# Substitutions in an antibody Fv against a Micrococcales monooxygenase

The binder covers a mixed surface on an antibiotic biosynthesis monooxygenase from Micrococcales: two helical stretches and adjoining loops, where aromatic side chains lie alongside acidic and polar ones.

Target sequence: MSVTAIATLTFKPECLEEAQEAVGRTLKFTRTFDGCLGVDVLIDRVDETRWLLVESWESAEHNAAYLSYRSSQGVKSELAPFLAGPPSVAKYDLSHV

Starting antibody Fv: VH: QVQLVQSGAEVKKPGSSVKVSCKASGGIDENLIISWVRQAPGQGLEWMGWINIIAGPTNYAQKFQGRVIITADESSNTAYMELNSLKSEDTAVYYCAKIERLRDPDDENKYIYAFDIWGQGTMVTVSS VL: DIVLTQTPLSLPVSLGDQASISCRSSQSVSPSSSYNDLHWYLQKPGQSPKLLIYKISNRASGVPDRFSGSGSGTDFTLKISRVEAEDLGVYFCSQKGLGFIFTFGAGTKLELK

This is the structural model for those sequences.
Amino acid sequence: MSVTAIATLTFKPECLEEAQEAVGRTLKFTRTFDGCLGVDVLIDRVDETRWLLVESWESAEHNAAYLSYRSSQGVKSELAPFLAGPPSVAKYDLSHV
Amino acid sequence: QVQLVQSGAEVKKPGSSVKVSCKASGGIDENLIISWVRQAPGQGLEWMGWINIIAGPTNYAQKFQGRVIITADESSNTAYMELNSLKSEDTAVYYCAKIERLRDPDDENKYIYAFDIWGQGTMVTVSS
Amino acid sequence: DIVLTQTPLSLPVSLGDQASISCRSSQSVSPSSSYNDLHWYLQKPGQSPKLLIYKISNRASGVPDRFSGSGSGTDFTLKISRVEAEDLGVYFCSQKGLGFIFTFGAGTKLELK
């Protein structure tokens, strides 16, 4: 069953250009990982520091394997220096309503 | 169509290292993930690891962790596999292969991943 | 860590015979994971392996319909309805795990009697 993971990111206003570049590099890898069906980047129309990364995954297991791979590499998120606070991630099932 | 061309055969002494290249050419897309697979004479296939040439990340089979280093040069679309501390049992043909994304005929929202494109292989002989 | 066990390791045939090759996975795999990614490869003498069957039963491009794959759970089979000389070589089953971790069976050599 497909899973949508939505990451809410709040960037430091002074870092937005650097953040955009870092998100681009990060997503080149994410979008090609096993089971990633795509990632949409949404920017709040009123507060441009608030972004959503809407990730579509083939299954919960594929998303978990991606997260496990990221953790096992010991590499911190390239985005961390640009964040104003910790990101939040929530997971959703696709509804047909 | 992507093509994979590997470097030539090598003869090495025990304890040395070998570095095999794999150059991708043709209809290259953003999804260029190269795996290394070896085959000892008369034996089966062993997966060694992969590299995402565009993004840079790697992963290694546990058997080879610590002895194999897989790298890439994005500008030339070339992957490299370096195997250190060679032993006679490392004598094998080393293949590179592209992980291909195939459409799932039963579910349009899923992909199937397999090795559809292989390099020609590189014989590495380790002898005293 | 999934282990794929192929039987037989050697299969002597005459041209025109029907051939059947078995691949058994060490673990029953959930429907949401890797058993749908069980593949078969053929390595002809002196050549690189080539994809033959993907996702249990789907023939790769250019593969004749005398090849068929089947199976479920832990047990998978490749059948050749009438063996031709070009079919000789070593057949490998393979399983793609999550995160592009691949496993191969030991191979089955299809050879003339």

Binder residues carry H: for the heavy chain or L: for the light chain, and target residues have no prefix. Numbering is sequential along each chain. All structures and outcomes here are computed predictions about the interface, not measurements. Each round is compared with the reference, the best design so far.

## Round 1: H:Pro57

From what the model says, methionine in place of H:Pro57 likely enhances binding. The proline, in CDR-H2, rests against Phe29 and Tyr69. Methionine keeps both and reaches Gln73, while H:Asn52 gains contact with Phe29. A longer, flexible nonpolar chain probably fits this aromatic patch better. The substitution is carried forward.

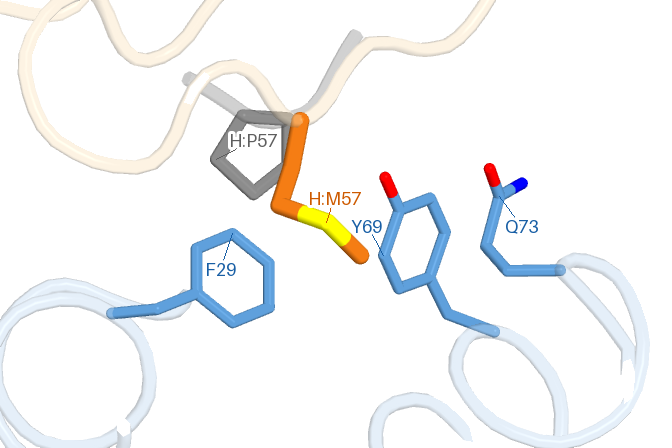
Methionine (orange) in place of H:Pro57 (gray), with target residues Phe29, Tyr69 and Gln73 in blue. Dashes in these pictures mark polar contacts in a single prediction; the text counts only contacts that most of the models share.

## Round 2: H:Asn52

Alanine in place of H:Asn52 is predicted to be strongly detrimental to binding, relative to the reference. This CDR-H2 asparagine touches Phe29 and hydrogen-bonds to Thr32. The variant cannot be placed reliably on the target, so blaming the missing amide is an inference. Asparagine stays.

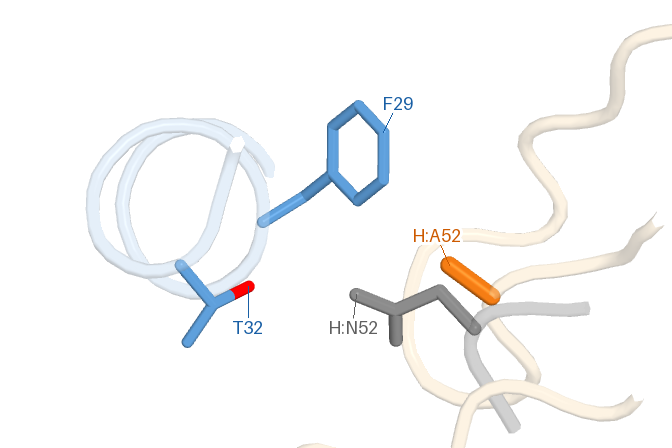
Alanine in place of H:Asn52, with Phe29 and Thr32.

## Round 3: L:Phe100

With proline in place of L:Phe100, the complex is expected to form far less readily. The CDR-L3 phenylalanine lies against Phe33 and Asp34, whereas proline retains only Asp34. H:Trp50 also loses Phe29, Phe33 and Tyr69, suggesting that the phenyl ring helps seat the heavy chain. The reference stands.

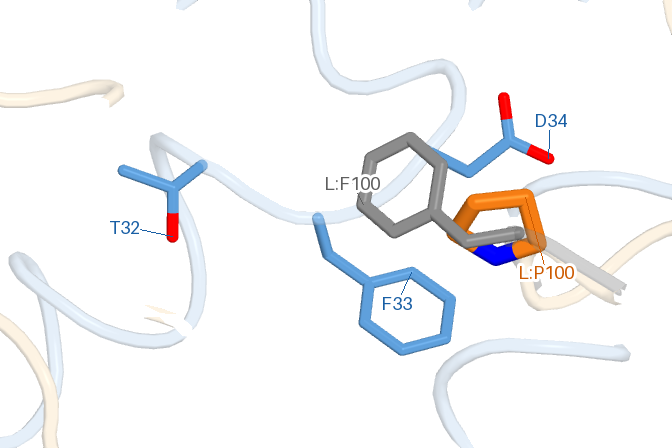
Proline in place of L:Phe100, with Thr32, Phe33 and Asp34.

## Round 4: L:Phe100

The computed verdict on arginine in place of L:Phe100 is greatly reduced binding. Arginine keeps Phe33 and Asp34, hydrogen-bonds to the Thr32 backbone, and bonds to Asp34 through a backbone group. H:Met57 picks up Phe33 as well. However, H:Trp50 again loses its aromatic partners, which may outweigh these gains. Arginine is dropped.

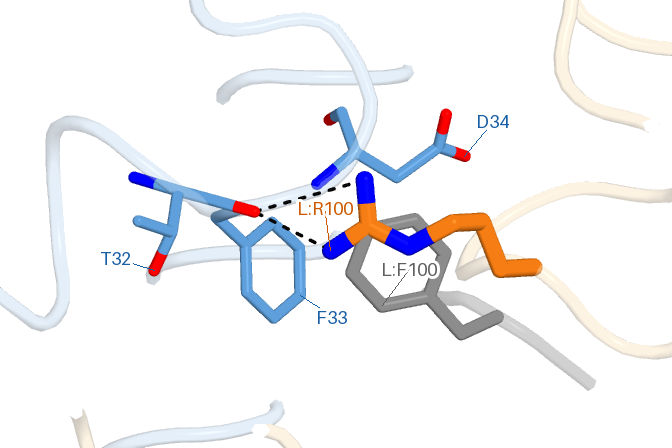
Arginine in place of L:Phe100, with Thr32, Phe33 and Asp34.

## Round 5: H:Asn59 and L:Leu98

The binder takes threonine in place of H:Asn59 and phenylalanine in place of L:Leu98. Its modelled grip stays about as it was. In CDR-H2, threonine only grazes Tyr69, against which asparagine packs. In CDR-L3, phenylalanine keeps leucine's contacts with Glu61 and His62, and elsewhere L:Ser30 gains a hydrogen bond to Glu61. Losses and gains may cancel. Neither substitution is kept.

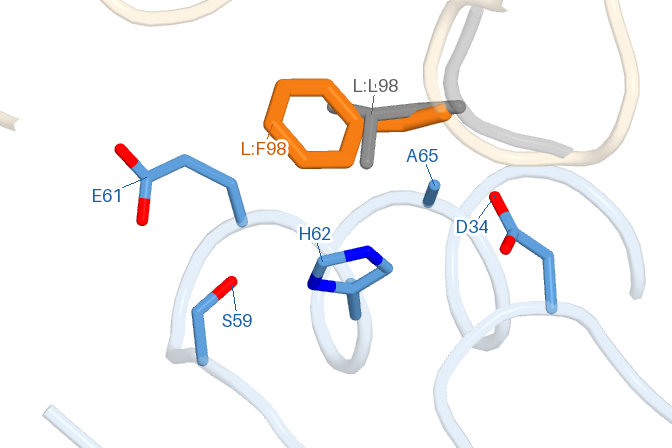
Phenylalanine in place of L:Leu98, with Glu61, His62 and Ala65.

## Round 6: H:Tyr111 and L:Phe100

According to the model, phenylalanine in place of H:Tyr111 together with leucine in place of L:Phe100 likely diminishes binding. The CDR-H3 residue leaves Leu37 and merely brushes Cys36, while leucine keeps Asp34 but loses Phe33. H:Trp50 loses Phe29 and Phe33, although H:Tyr113 gains Asp34. This round cannot separate the two substitutions, and both are dropped.

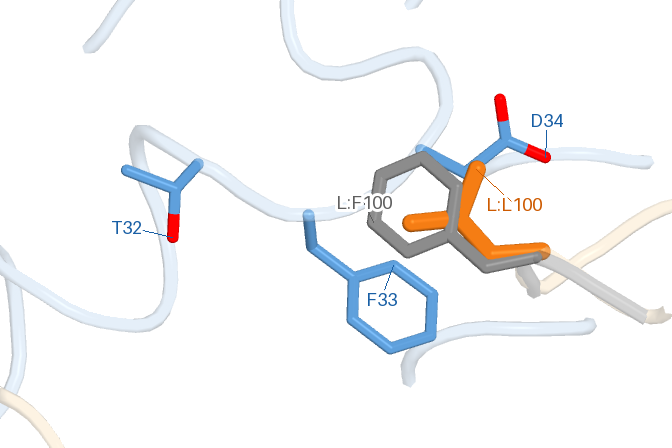
Leucine in place of L:Phe100, with Thr32, Phe33 and Asp34.

## Round 7: H:Glu30

Aspartate in place of H:Glu30 is predicted to be roughly neutral for binding. Glutamate, in CDR-H1, skims Thr32, and aspartate skims Lys28 and Thr32. Shortening a peripheral side chain while keeping its charge plausibly changes little. The reference is unchanged.

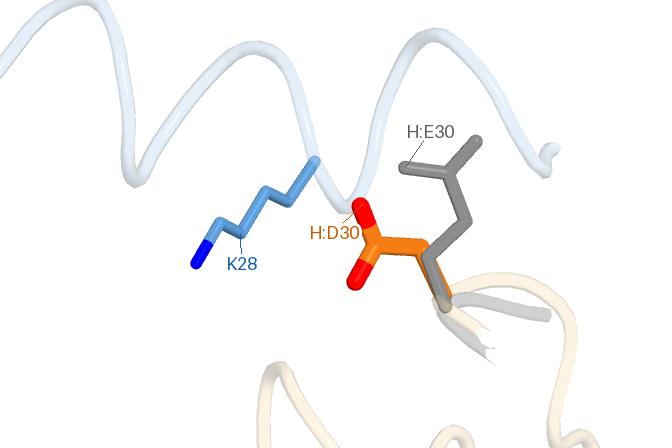
Aspartate in place of H:Glu30, with Lys28.

## Round 8: L:Lys96 and L:Leu98

If the binder takes valine in place of both L:Lys96 and L:Leu98, the complex is expected to form far less readily. In the reference CDR-L3, lysine makes a salt bridge with Asp34 and leucine meets Glu61 and His62. No dependable structure of the variant complex emerges. Losing the charge pair is a plausible cause, but neither substitution is tested alone. Both are discarded.

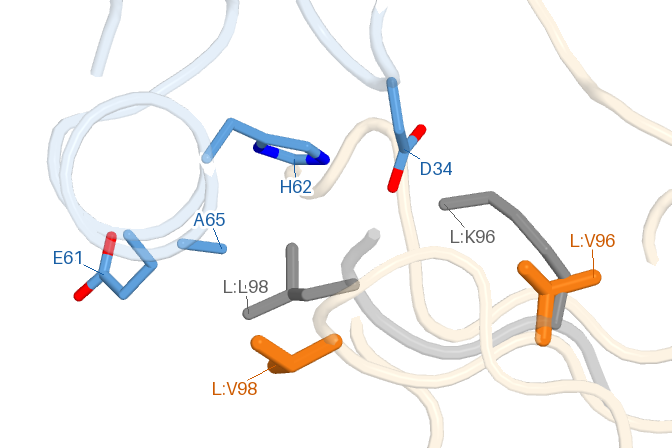
Valine in place of L:Lys96 and L:Leu98, laid onto the reference pose, with Asp34, Glu61, His62 and Ala65.

## Round 9: L:Leu98

The modelled verdict on histidine in place of L:Leu98 is reduced binding. Histidine retains Glu61 and His62 and even adds a hydrogen bond to His62, so the contacts do not explain the decline. Partly burying a polar ring may cost more than the bond repays, which would fit the tolerance of phenylalanine in round 5. Leucine stays.

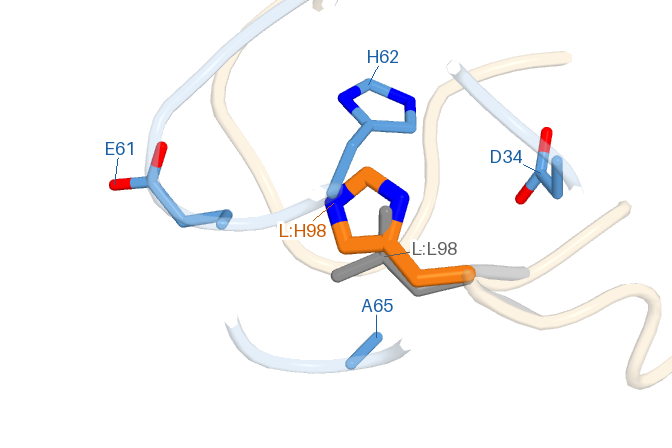
Histidine in place of L:Leu98, with Glu61, His62 and Ala65.

## Round 10: L:Asn36

The binder receives isoleucine in place of L:Asn36. Its predicted grip is essentially unchanged. Neither side chain at this CDR-L1 position makes lasting contact with the target, which probably explains why the change in polarity matters so little. The reference stands.

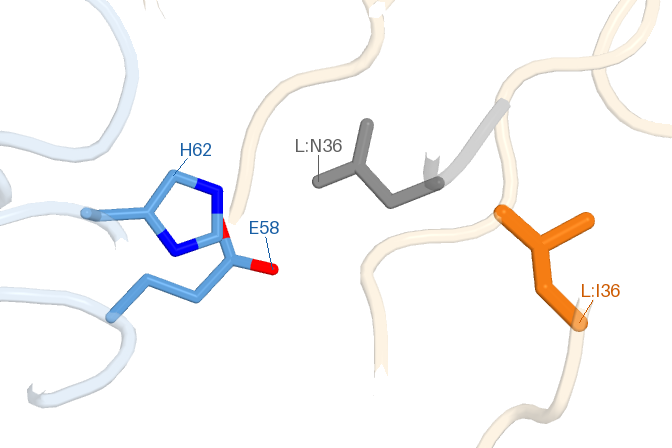
Isoleucine in place of L:Asn36, with Glu58 and His62.

## Round 11: H:Asn59

From what the model says, tyrosine in place of H:Asn59 likely enhances binding. Both residues pack against Tyr69, so no new partner accounts for the gain. An aromatic ring may offer Tyr69 a broader face than either asparagine or the threonine of round 5. Tyrosine joins H:Met57 in the reference.

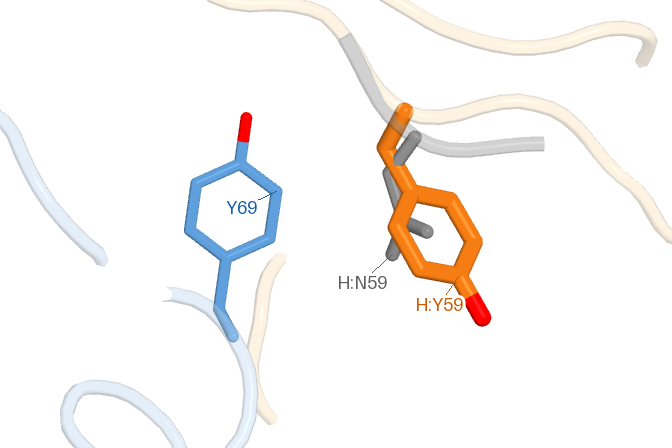
Tyrosine in place of H:Asn59, with Tyr69.

## Round 12: H:Asn109 and L:Gly99

Tyrosine in place of H:Asn109, with valine in place of L:Gly99, is predicted to benefit binding. In CDR-H3, asparagine hardly reaches Leu37, whereas tyrosine settles against Leu94 and His96. In CDR-L3, valine preserves glycine's backbone hydrogen bond to Asp34 and adds contact with Phe33. Either larger side chain could help by covering more surface, so the credit goes to the pair. Both are carried forward.

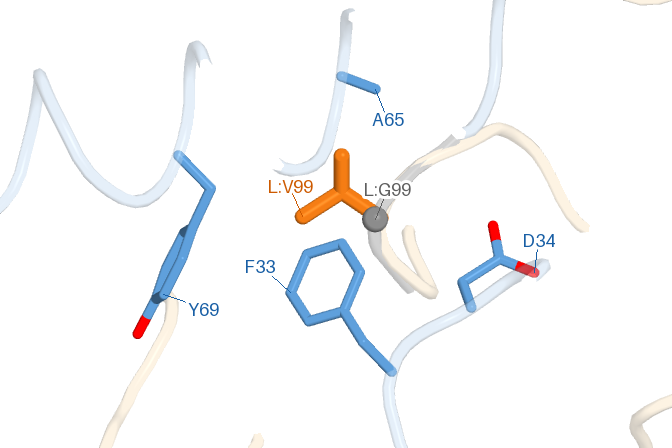
Valine in place of L:Gly99, with Phe33, Asp34, Ala65 and Tyr69.

## Round 13: H:Tyr111

With leucine in place of H:Tyr111, the complex is expected to form about as readily. Leucine maintains the contact with Leu37 and adds Gly35, suggesting that this CDR-H3 position can pack adequately without an aromatic ring. With no clear gain, tyrosine stays.

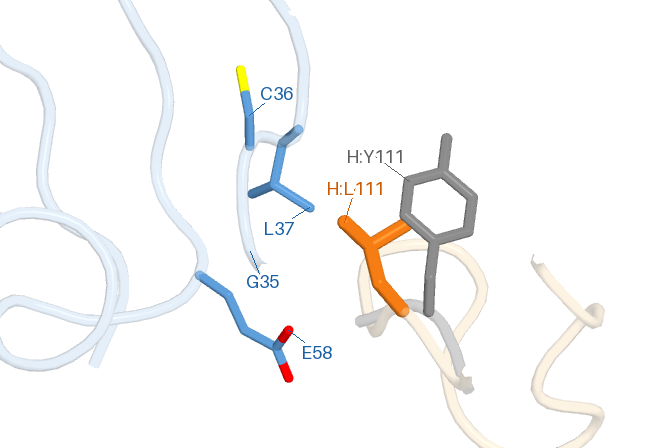
Leucine in place of H:Tyr111, with Gly35, Cys36, Leu37 and Glu58.

## Round 14: L:Phe100

The computed verdict on leucine in place of L:Phe100, now alone, is reduced binding. Leucine again holds Asp34 and loses Phe33, while H:Asn31 gains Thr32. Unlike in round 6, H:Trp50 keeps its contacts, which suggests that the ring's own packing against Phe33 matters too. Phenylalanine stays.

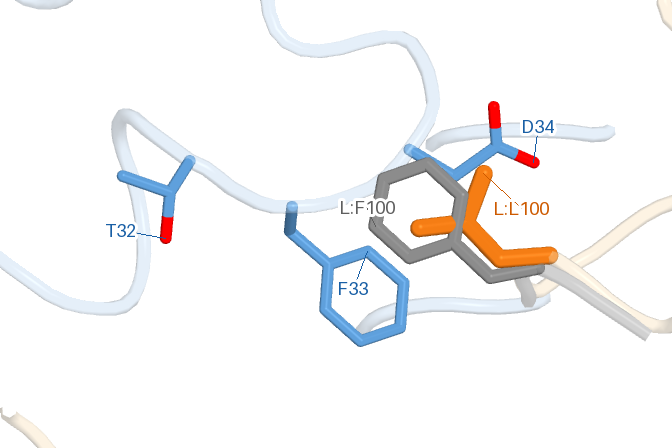
Leucine in place of L:Phe100, with Thr32, Phe33 and Asp34.

## Round 15: H:Glu30

The current reference takes aspartate in place of H:Glu30. Its modelled grip remains much as it was. Faint contact with Lys28 and Thr32 narrows to Thr32 alone, and H:Asn31 comes to rest on Thr32. As in round 7, either acid seems to serve, and the substitution is not kept.

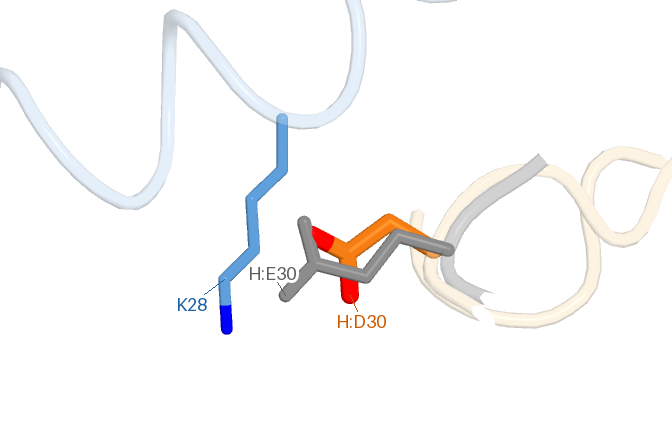
Aspartate in place of H:Glu30, with Lys28.

## Round 16: H:Glu30 and L:Phe100

The model indicates that aspartate in place of H:Glu30, combined with leucine in place of L:Phe100, likely diminishes binding. Aspartate gives up the glancing contact with Lys28, leucine loses Phe33, and H:Asn31 gains Thr32. Rounds 14 and 15 test each substitution separately and point to leucine as the cause. The pair is dropped.

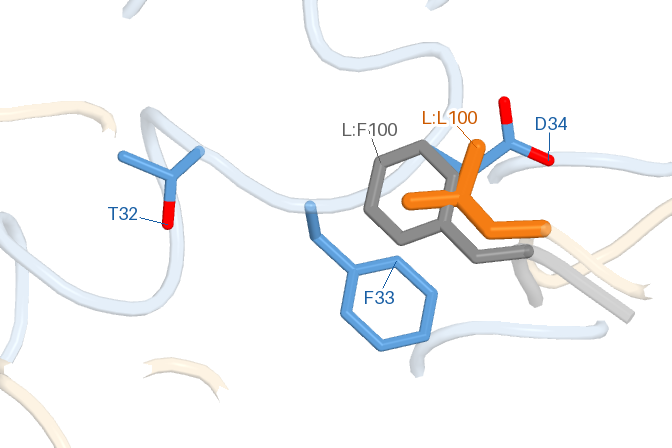
Leucine in place of L:Phe100, with Thr32, Phe33 and Asp34.

## Round 17: H:Arg101

Lysine in place of H:Arg101 is predicted to be about neutral for binding. The CDR-H3 arginine only brushes Arg31, and lysine has no consistent target partner, while H:Asn31 again gains Thr32. There is probably little to lose at this fringe position. The reference stands.

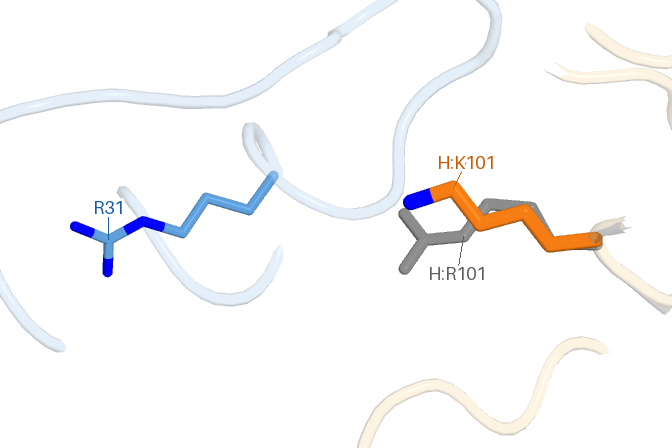
Lysine in place of H:Arg101, with Arg31.

## The resulting design

The best design comes from round 12 and carries H:Met57, H:Tyr59, H:Tyr109 and L:Val99. It is predicted to bind far better than the starting Fv, and its interface is modelled with confidence.

Final sequence: VH: QVQLVQSGAEVKKPGSSVKVSCKASGGIDENLIISWVRQAPGQGLEWMGWINIIAGMTYYAQKFQGRVIITADESSNTAYMELNSLKSEDTAVYYCAKIERLRDPDDEYKYIYAFDIWGQGTMVTVSS VL: DIVLTQTPLSLPVSLGDQASISCRSSQSVSPSSSYNDLHWYLQKPGQSPKLLIYKISNRASGVPDRFSGSGSGTDFTLKISRVEAEDLGVYFCSQKGLVFIFTFGAGTKLELK

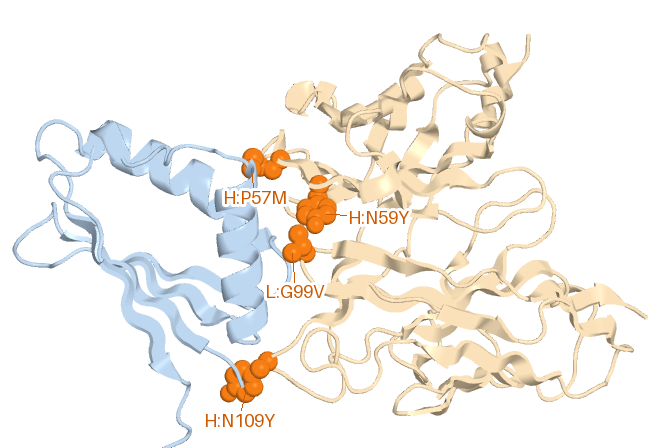
The whole final complex, with the target pale blue, the binder pale orange and side chains that differ from the start as orange spheres.

## What this target wants from a binder

The predictions favor broad nonpolar and aromatic cover over Phe29, Phe33 and Tyr69. CDR-H2 supplies much of it through H:Trp50, a flexible methionine at H:57 and a tyrosine ring at H:59, while H:Asn52 adds a hydrogen bond to Thr32.

Around Phe33 and Asp34, they favor phenylalanine at L:100 over every alternative tried. They also support keeping the positive L:Lys96 opposite Asp34, although it is only replaced as part of a pair, and a nonpolar residue such as leucine at L:98. Valine at L:99 and tyrosine at H:109 are favored together, adding cover on Phe33, Leu94 and His96.

The predictions disfavor alanine at H:52, histidine at L:98, paired valines at L:96 and L:98, and proline, arginine or leucine at L:100. Single substitutions at H:30, H:101, H:111 and L:36 make little difference. On this surface, predicted binding improves when larger side chains build on the existing packing, while the hydrogen bonds gained by putting polar residues at L:98 or L:100 come with a net loss.